Substitutions in an antibody Fv against a bacterial four helix bundle protein

The target is a bacterial four helix bundle protein: MKELSFGFALRVVKLCRFLEKEKKEYVLSRQLLKSGTAIGALIREAQQAESRADFIHKLSIALKEAHETEYWIDLLYQSQLIEKKGYESIKSTKNRRDNG

The starting Fv, with heavy and light chains each numbered sequentially, is: VH: QVQLVQSGAEVKKPGSSVKVSCKASGGSTEEDLIHWVRQAPGQGLEWMGIILPAFLEKYYNQRFKGRVTITADESTSTAYMELSSLRSEDTAVYYCAREDLNSKDEPQLSVWGQGTLVTVSS VL: DIVMTQTPLSLSVTPGQPASISCRSSQSFLSKKRDTSVHWYLQKPGQSPQLLIYEVKSRASGVPDRFSGSGSGTDFTLKISRVEAEDVGVYYCMQDLGYFDTFGQGTKLEIK

Folding the sequences together gives this model.
């Protein structure tokens, strides 16, 4: 299992608990939890792939979930439901920058 | 336009290791798959494995019996292939190649590096 | 392992004439809708390989329409309707259905 994706999932869980408990935000929190924890689960499925094509298919789905998770994190930050420090912290555990 | 530039030729002794680099430029992203393929002199192509840098997930050709390790450094847009316990049969040109995971028009190995000759001799 | 067997291994063609290269897999590609898991590459003299045909019949960007691919099941074919001097090199089929990718042994195309 890849430690980075599981560590990210744990940070997502903690952020979702903060949103629910301190900000009383349940709708966006649920969306973030769903997409943010799906990434690690799909990577685990890819590690048991029966072919290169199956491996890539599973990782393609994981990438789509990662993009959705980034959208929810950005929305929460722009909606002032999370602060800049927390936003930058969770974004740094997900290195997705283009090289161009 | 994406380009892949590989490290230079190497001469190695049996039993040692070699690590070949593959630097991407011109718009490549961490979501591009990087494949490694080798070609022994006068022989055909042999697929070695892939990495998806975005998740650092790898998938290997089992015929190398764990001798191959593929890694990536996202900060430098560079992928690496390390082959250990070298034998004379590992003498080959080693290529990296890019597959654009997000393109529907060219989902295969559309961009190749220039190749790196690794010579294993006593 | 899925073995890809190319025939012929060598081909000498008069310019302007057609050429045909066969690739046979050791396993059928029809199950699970994976019959598009065969691709073709050309390695010109002194160059890295380049993609010609992906998913059996789709031409890569910049590939002339004199190149065509076909096939299903275990039998796949690359055709060149009119061979030109720049077509010389080694042609490889490749599959990505199995546990790991494999290439055919290559077909060397020369001008007669």
């Amino acid at each position: 299992m890849k430690e980075l994706s599981f560590g990210f999932a744990l940070r997502v869980v903690k952020l979702c608990r903060f949103l629910e408990k301190e900000k009383k935000e349940y709708v966006l929190s649920r969306q973030l939890l769903k997409s943010g924890t799906a990434i690690g689960a799909l990577i685990r499925e890819a590690q048991q792939a029966e072919s290169r094509a199956d491996f890539i298919h599973k990782l393609s789905i994981a990438l789509k979930e990662a993009h959705e998770t980034e959208y929810w994190i950005d929305l929460l930050y722009q909606s002032q439901l999370i602060e800049k420090k927390g936003y930058e912290s969770i974004k740094s555990t997900k290195n997705r920058r283009d090289n161009g | 336009q994406v380009q892949l530039v590989q490290s230079g030729a190497e001469v190695k002794k049996p039993g040692s290791s070699v690590k070949v680099s593959c630097k991407a430029s011109g718009g490549s992203t961490e979501e591009d798959l990087i494949h490694w393929v080798r070609q022994a002199p006068g022989q055909g192509l042999e697929w070695m494995g892939i990495i998806l840098p975005a998740f650092l997930e790898k998938y290997y050709n089992q015929r190398f019996k764990g001798r191959v390790t593929i890694t990536a450094d996202e900060s430098t847009s560079t992928a690496y292939m390390e082959l250990s316990s070298l034998r004379s049969e590992d003498t080959a040109v080693y290529y990296c190649a890019r597959e654009d995971l997000n393109s529907k028009d060219e989902p295969q190995l559309s961009v190749w590096g220039q190749g790196t000759l690794v010579t294993v001799s006593s | 392992d899925i073995v890809m067997t190319q025939t012929p291994l060598s081909l000498s063609v008069t310019p302007g004439q057609p050429a045909s290269i066969s690739c046979r897999s050791s396993q059928s590609f029809l199950s699970k809708k994976r019959d598009t898991s065969v691709h073709w590459y050309l390695q010109k003299p002194g160059q890295s390989p380049q993609l010609l045909i992906y998913e059996v019949k789709s031409r890569a960007s910049g590939v002339p329409d004199r190149f065509s691919g076909s096939g299903s099941g275990t039998d796949f074919t690359l055709k060149i309707s009119r061979v030109e001097a720049e077509d010389v090199g080694v042609y490889y089929c490749m599959q990505d259905l199995g546990y790991f990718d494999t290439f055919g042994q290559g077909t060397k195309l020369e001008i007669k």

All structures and binding outcomes here come from computation, not from measurement.

1. The first round substitutes F to W at heavy position 55, and the variant ranks far lower than the starting design, which remains the reference. In CDR-H2, heavy F55 lies against a hydrophobic patch formed by target I39, I43, A62 and L63. The calculation cannot place the variant reliably, so the reason is an inference: the larger indole probably overfills a site that suits a phenyl ring.

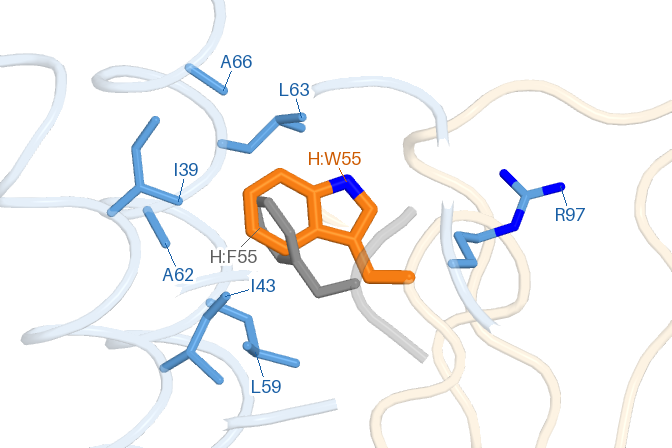
F to W at heavy position 55, with the old side chain gray, the new one orange, and target residues including I39, I43, A62 and L63 blue. Dashes in these pictures mark polar contacts in a single prediction; some don't hold up in repeat predictions, and the text doesn't count them.

2. With D to E at light position 101, predicted affinity decreases sharply. Light D101, in CDR-L3, rests against target R52 and forms a salt bridge with it. The variant has no dependable pose, but since glutamate keeps the charge, the likely problem is a carboxylate displaced by the extra methylene.

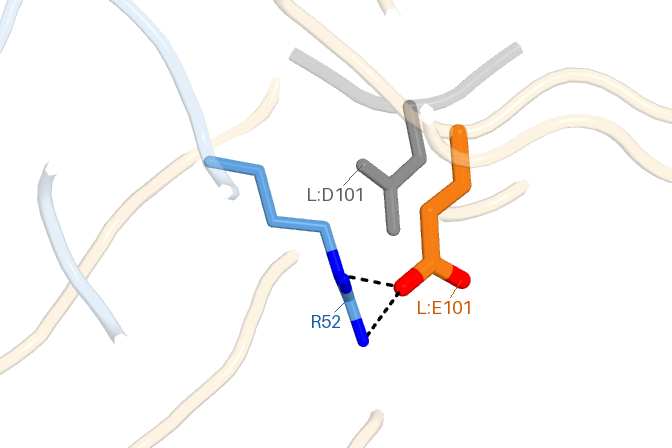
D to E at light position 101, beside target R52.

3. E to D at heavy position 57 is strongly disfavored by the calculation. Heavy E57, in CDR-H2, runs along target I43, F55 and L59 and hydrogen bonds to target Q47. A shorter acid may fall short of that partner and hold its charge nearer the hydrophobic surface, although the variant's geometry is uncertain.

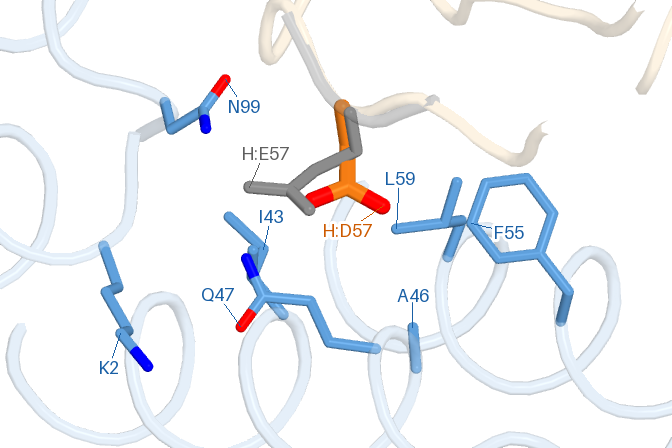
E to D at heavy position 57, with target I43, Q47, F55 and L59.

4. S to D at heavy position 28 underperforms in silico. This CDR-H1 serine has no consistent contact with the target, and the variant cannot be positioned with confidence. The contacts do not explain the loss.

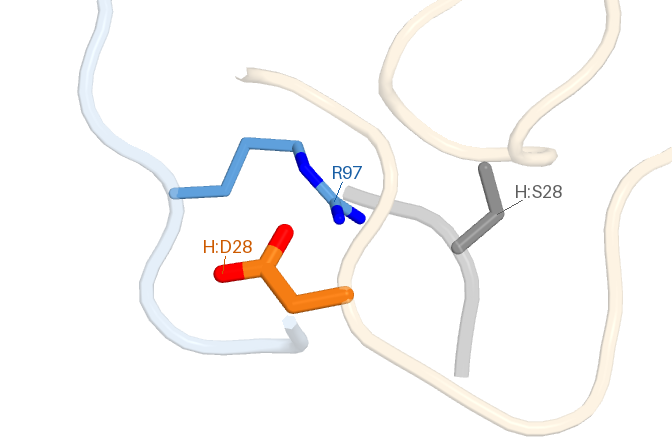
S to D at heavy position 28, shown with target R97.

5. Substituting L to W at heavy position 101 gives a design that ranks much lower. In the reference, this CDR-H3 leucine makes a hydrophobic contact with target L63. No trustworthy arrangement emerges for tryptophan, whose rigid bulk may be hard to fit between loop and helix.

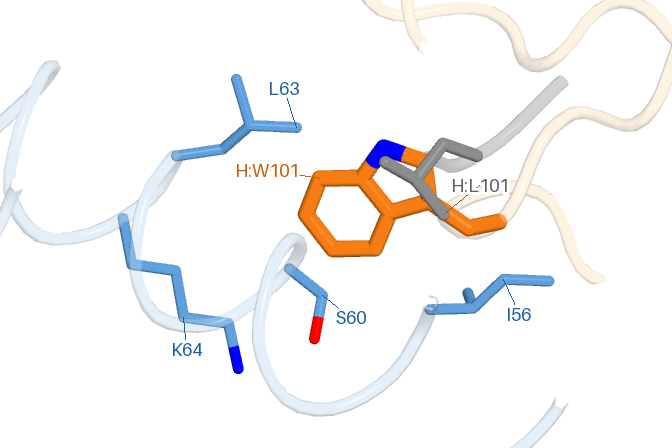
L to W at heavy position 101, with target I56, S60, L63 and K64.

6. Q to Y at heavy position 108 leaves predicted affinity essentially unchanged. Either side chain at this CDR-H3 position only grazes target R52, so the ring seems to add nothing useful. The starting design is still the reference.

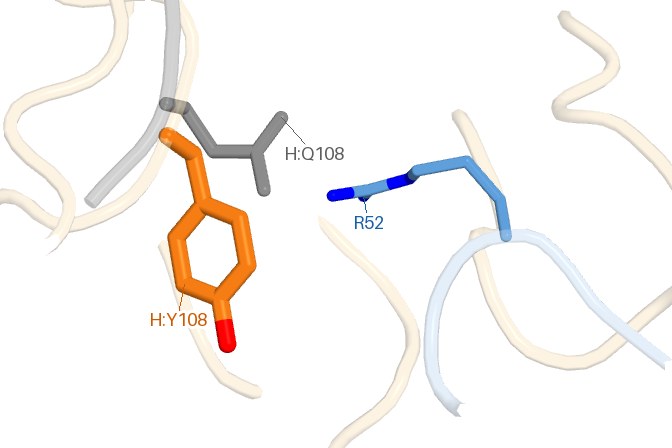
Q to Y at heavy position 108, near target R52.

7. L to F at heavy position 33 is favored by the calculation. The CDR-H1 leucine touches target I56, whereas phenylalanine also reaches target F55 and L59. Broader coverage of this hydrophobic helix face plausibly outweighs the contact that heavy L101 loses with target L63. Heavy F33 is carried forward in the new reference.

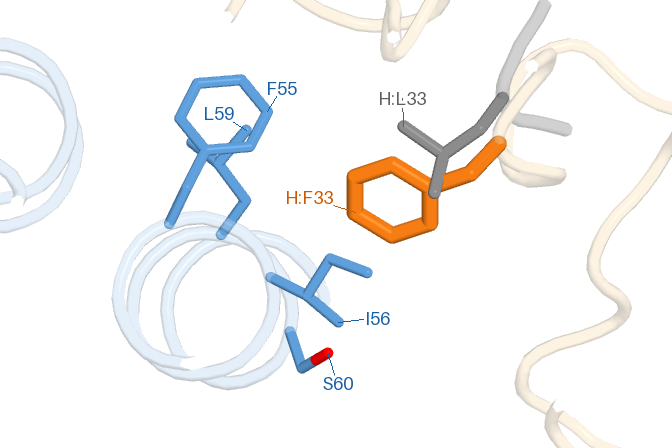
L to F at heavy position 33, with target F55, I56, L59 and S60.

8. Predicted affinity decreases steeply with Y to F at heavy position 59, and the substitution is set aside. The CDR-H2 tyrosine sits against target A49, S51, R52 and F55, where a loop meets a helix. Its hydroxyl may suit this partly polar spot in the present reference, but it has no identified hydrogen bond and the variant has no reliable pose, so the cause stays open.

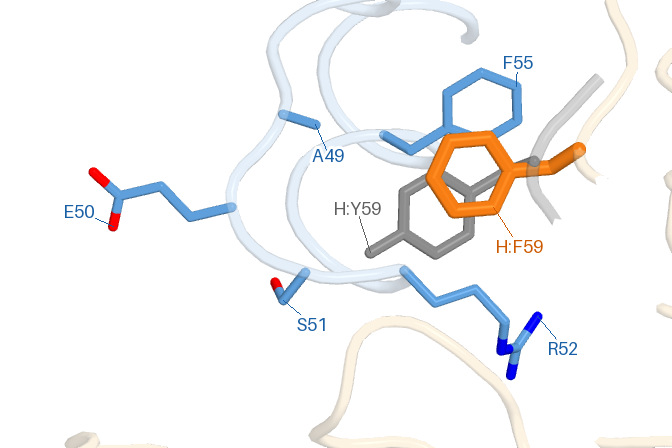
Y to F at heavy position 59, with target A49, E50, S51, R52 and F55.

9. E to H at heavy position 99 outperforms the reference in silico. This CDR-H3 position gives up a salt bridge with target R52 and instead leans on target I56. The light chain already offers that arginine the acids D96 and D101, so packing may be worth more here than further negative charge. The reference now carries heavy F33 and H99.

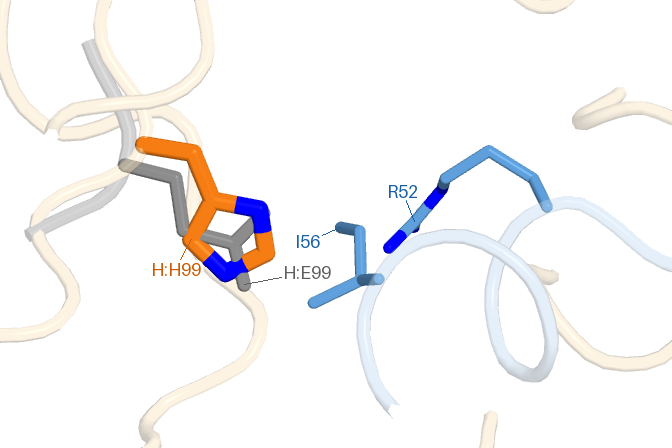
E to H at heavy position 99, with target R52 and I56.

10. This round repeats Y to F at heavy position 59 on the updated reference, and it again ranks far lower. The tyrosine still meets target A49, S51, R52 and F55, and the variant's placement is again uncertain. Heavy H99 evidently does not make the hydroxyl dispensable, and the reference keeps tyrosine.

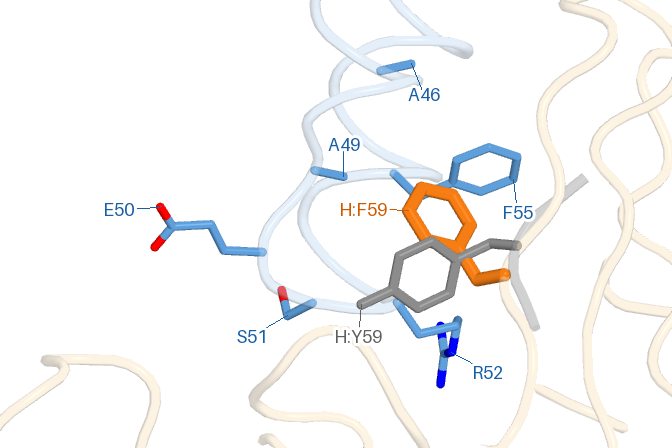
Y to F at heavy position 59, with the variant laid onto the earlier design's pose beside target A49, S51, R52 and F55.

11. The calculation disfavors I to M at heavy position 50, so isoleucine stays. Both residues contact target R52, F55 and I56 from CDR-H2. The differences lie nearby: heavy Y59 gains a hydrogen bond to the backbone of target R52, while light Y99 loses its backbone-to-backbone hydrogen bond with that residue. The branched, less flexible isoleucine may hold this region in a better alignment.

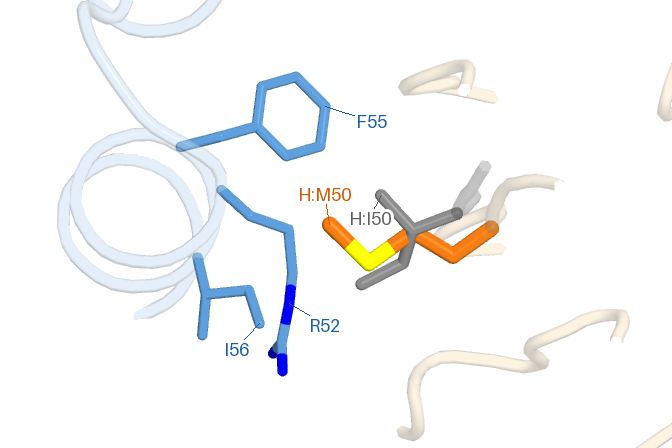
I to M at heavy position 50, with target R52, F55 and I56.

12. A to R at heavy position 54 and Y to F at heavy position 59 are made together, and predicted affinity increases. Heavy A54, in CDR-H2, only brushes target L63, R97 and D98, whereas arginine lies against target L63 and forms a salt bridge with target E70. Heavy F59 retains target S51, R52 and F55 but loses A49. Light D101 keeps its salt bridge to target R52 while losing the accompanying packing. This variant differs from that of round 10 only by heavy R54, which suggests that the arginine's new contacts drive the recovery. Whether phenylalanine helps or is merely tolerated beside it is unknown, since heavy R54 is not tested with Y59. Both substitutions enter the reference.

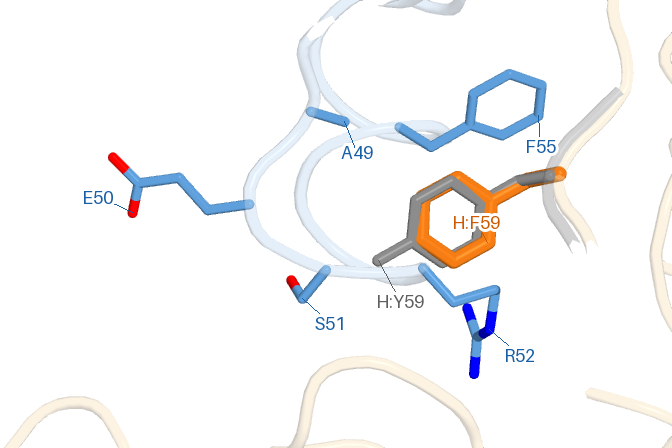
Y to F at heavy position 59, one of this round's substitutions, with target A49, S51, R52 and F55.

13. E to D at heavy position 31 ranks about level with the reference, which keeps glutamate. Either acid in this CDR-H1 position touches target L63 and hydrogen bonds to target H67. Only glutamate also packs against the histidine, an extra contact that appears to matter little.

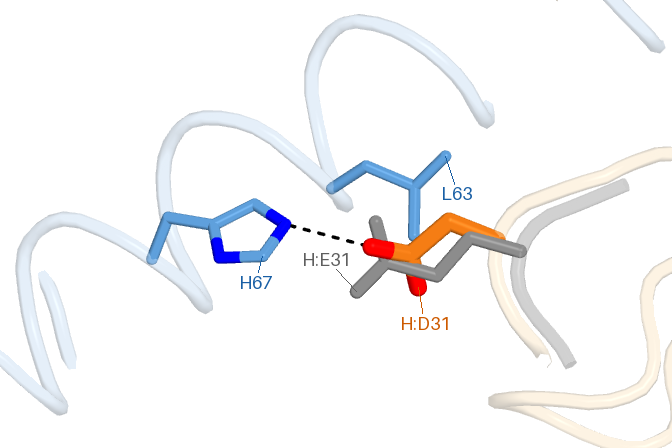
E to D at heavy position 31, with target L63 and H67.

14. L to V at heavy position 101 is neither favored nor disfavored, and leucine is retained. Leucine now rests on target I56 and S60, which the shorter valine scarcely reaches. Read with round 5, this suggests that the position contributes little through packing but can interfere when oversized.

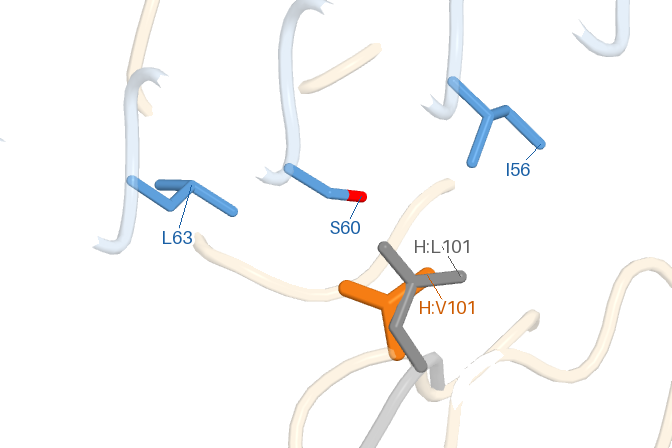
L to V at heavy position 101, with target I56, S60 and L63.

15. L to Y at heavy position 56 underperforms in silico by a wide margin and is not kept. The CDR-H2 leucine contacts target R96 in the C-terminal loop, while tyrosine contacts target R97 instead. Heavy E57 also stops packing against target Q47, and light Y99 loses its backbone hydrogen bond with target R52. Losses in both chains suggest that accommodating the ring shifts the whole Fv.

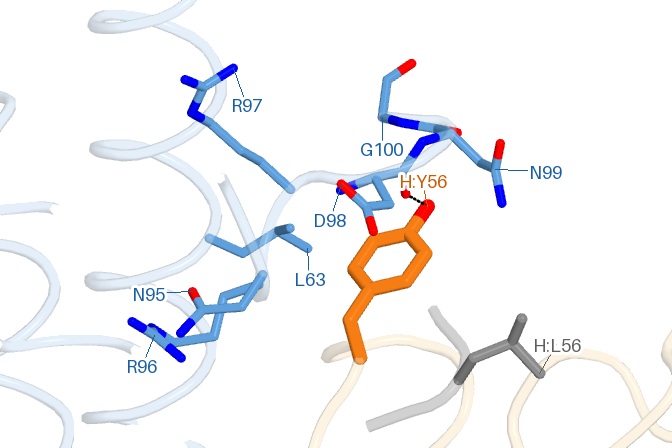
L to Y at heavy position 56, with the old binder laid onto the new pose near target N95, R96, R97 and D98.

The best design overall is that of round 12. It carries heavy F33, R54, F59 and H99, ranks far higher than the start, and has a confidently predicted interface. Its sequence is: VH: QVQLVQSGAEVKKPGSSVKVSCKASGGSTEEDFIHWVRQAPGQGLEWMGIILPRFLEKFYNQRFKGRVTITADESTSTAYMELSSLRSEDTAVYYCARHDLNSKDEPQLSVWGQGTLVTVSS VL: DIVMTQTPLSLSVTPGQPASISCRSSQSFLSKKRDTSVHWYLQKPGQSPQLLIYEVKSRASGVPDRFSGSGSGTDFTLKISRVEAEDVGVYYCMQDLGYFDTFGQGTKLEIK

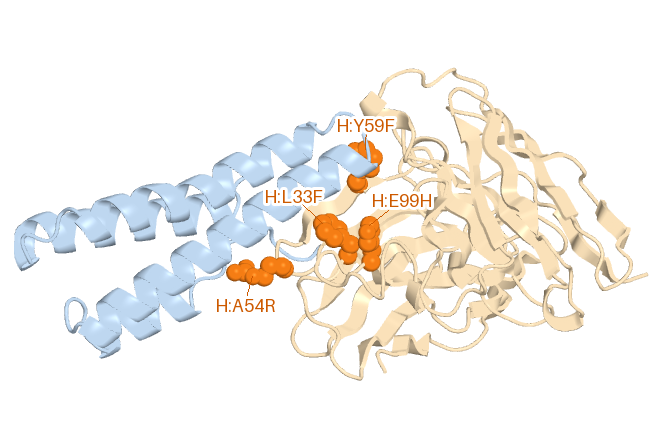
The whole final complex, with the target pale blue, the binder pale orange, and side chains that differ from the start as orange spheres.

Against this target, the predictions favor well-fitted hydrophobic side chains over the helical surface formed by target I39, I43, F55, I56, L59, A62 and L63. Heavy F33, I50, L52 and F55 supply much of that cover. Size must be judged site by site: phenylalanine ranks above leucine at heavy 33 and above tryptophan at heavy 55, while isoleucine ranks above methionine at heavy 50.

Around this core, the predictions favor polar partners of suitable length. Target R52 pairs with light D96 and D101, lies against heavy H35 and W47, and shares a backbone hydrogen bond with light Y99. With those in place, histidine is preferred to another acid at heavy 99. Glutamate at heavy 57 reaches target Q47 and R97, arginine at heavy 54 reaches target E70, and either acid at heavy 31 serves target H67. At the target's C-terminal loop, heavy L56 meets R96, and heavy E74, untested here, forms modelled salt bridges with target K94 and R96.

The calculations argue against tryptophan at heavy 55 or 101, tyrosine at heavy 56, and aspartate at heavy 28. They also disfavor some seemingly conservative substitutions: lengthening light D101, shortening heavy E57, and removing the hydroxyl of heavy Y59 when heavy R54 is absent.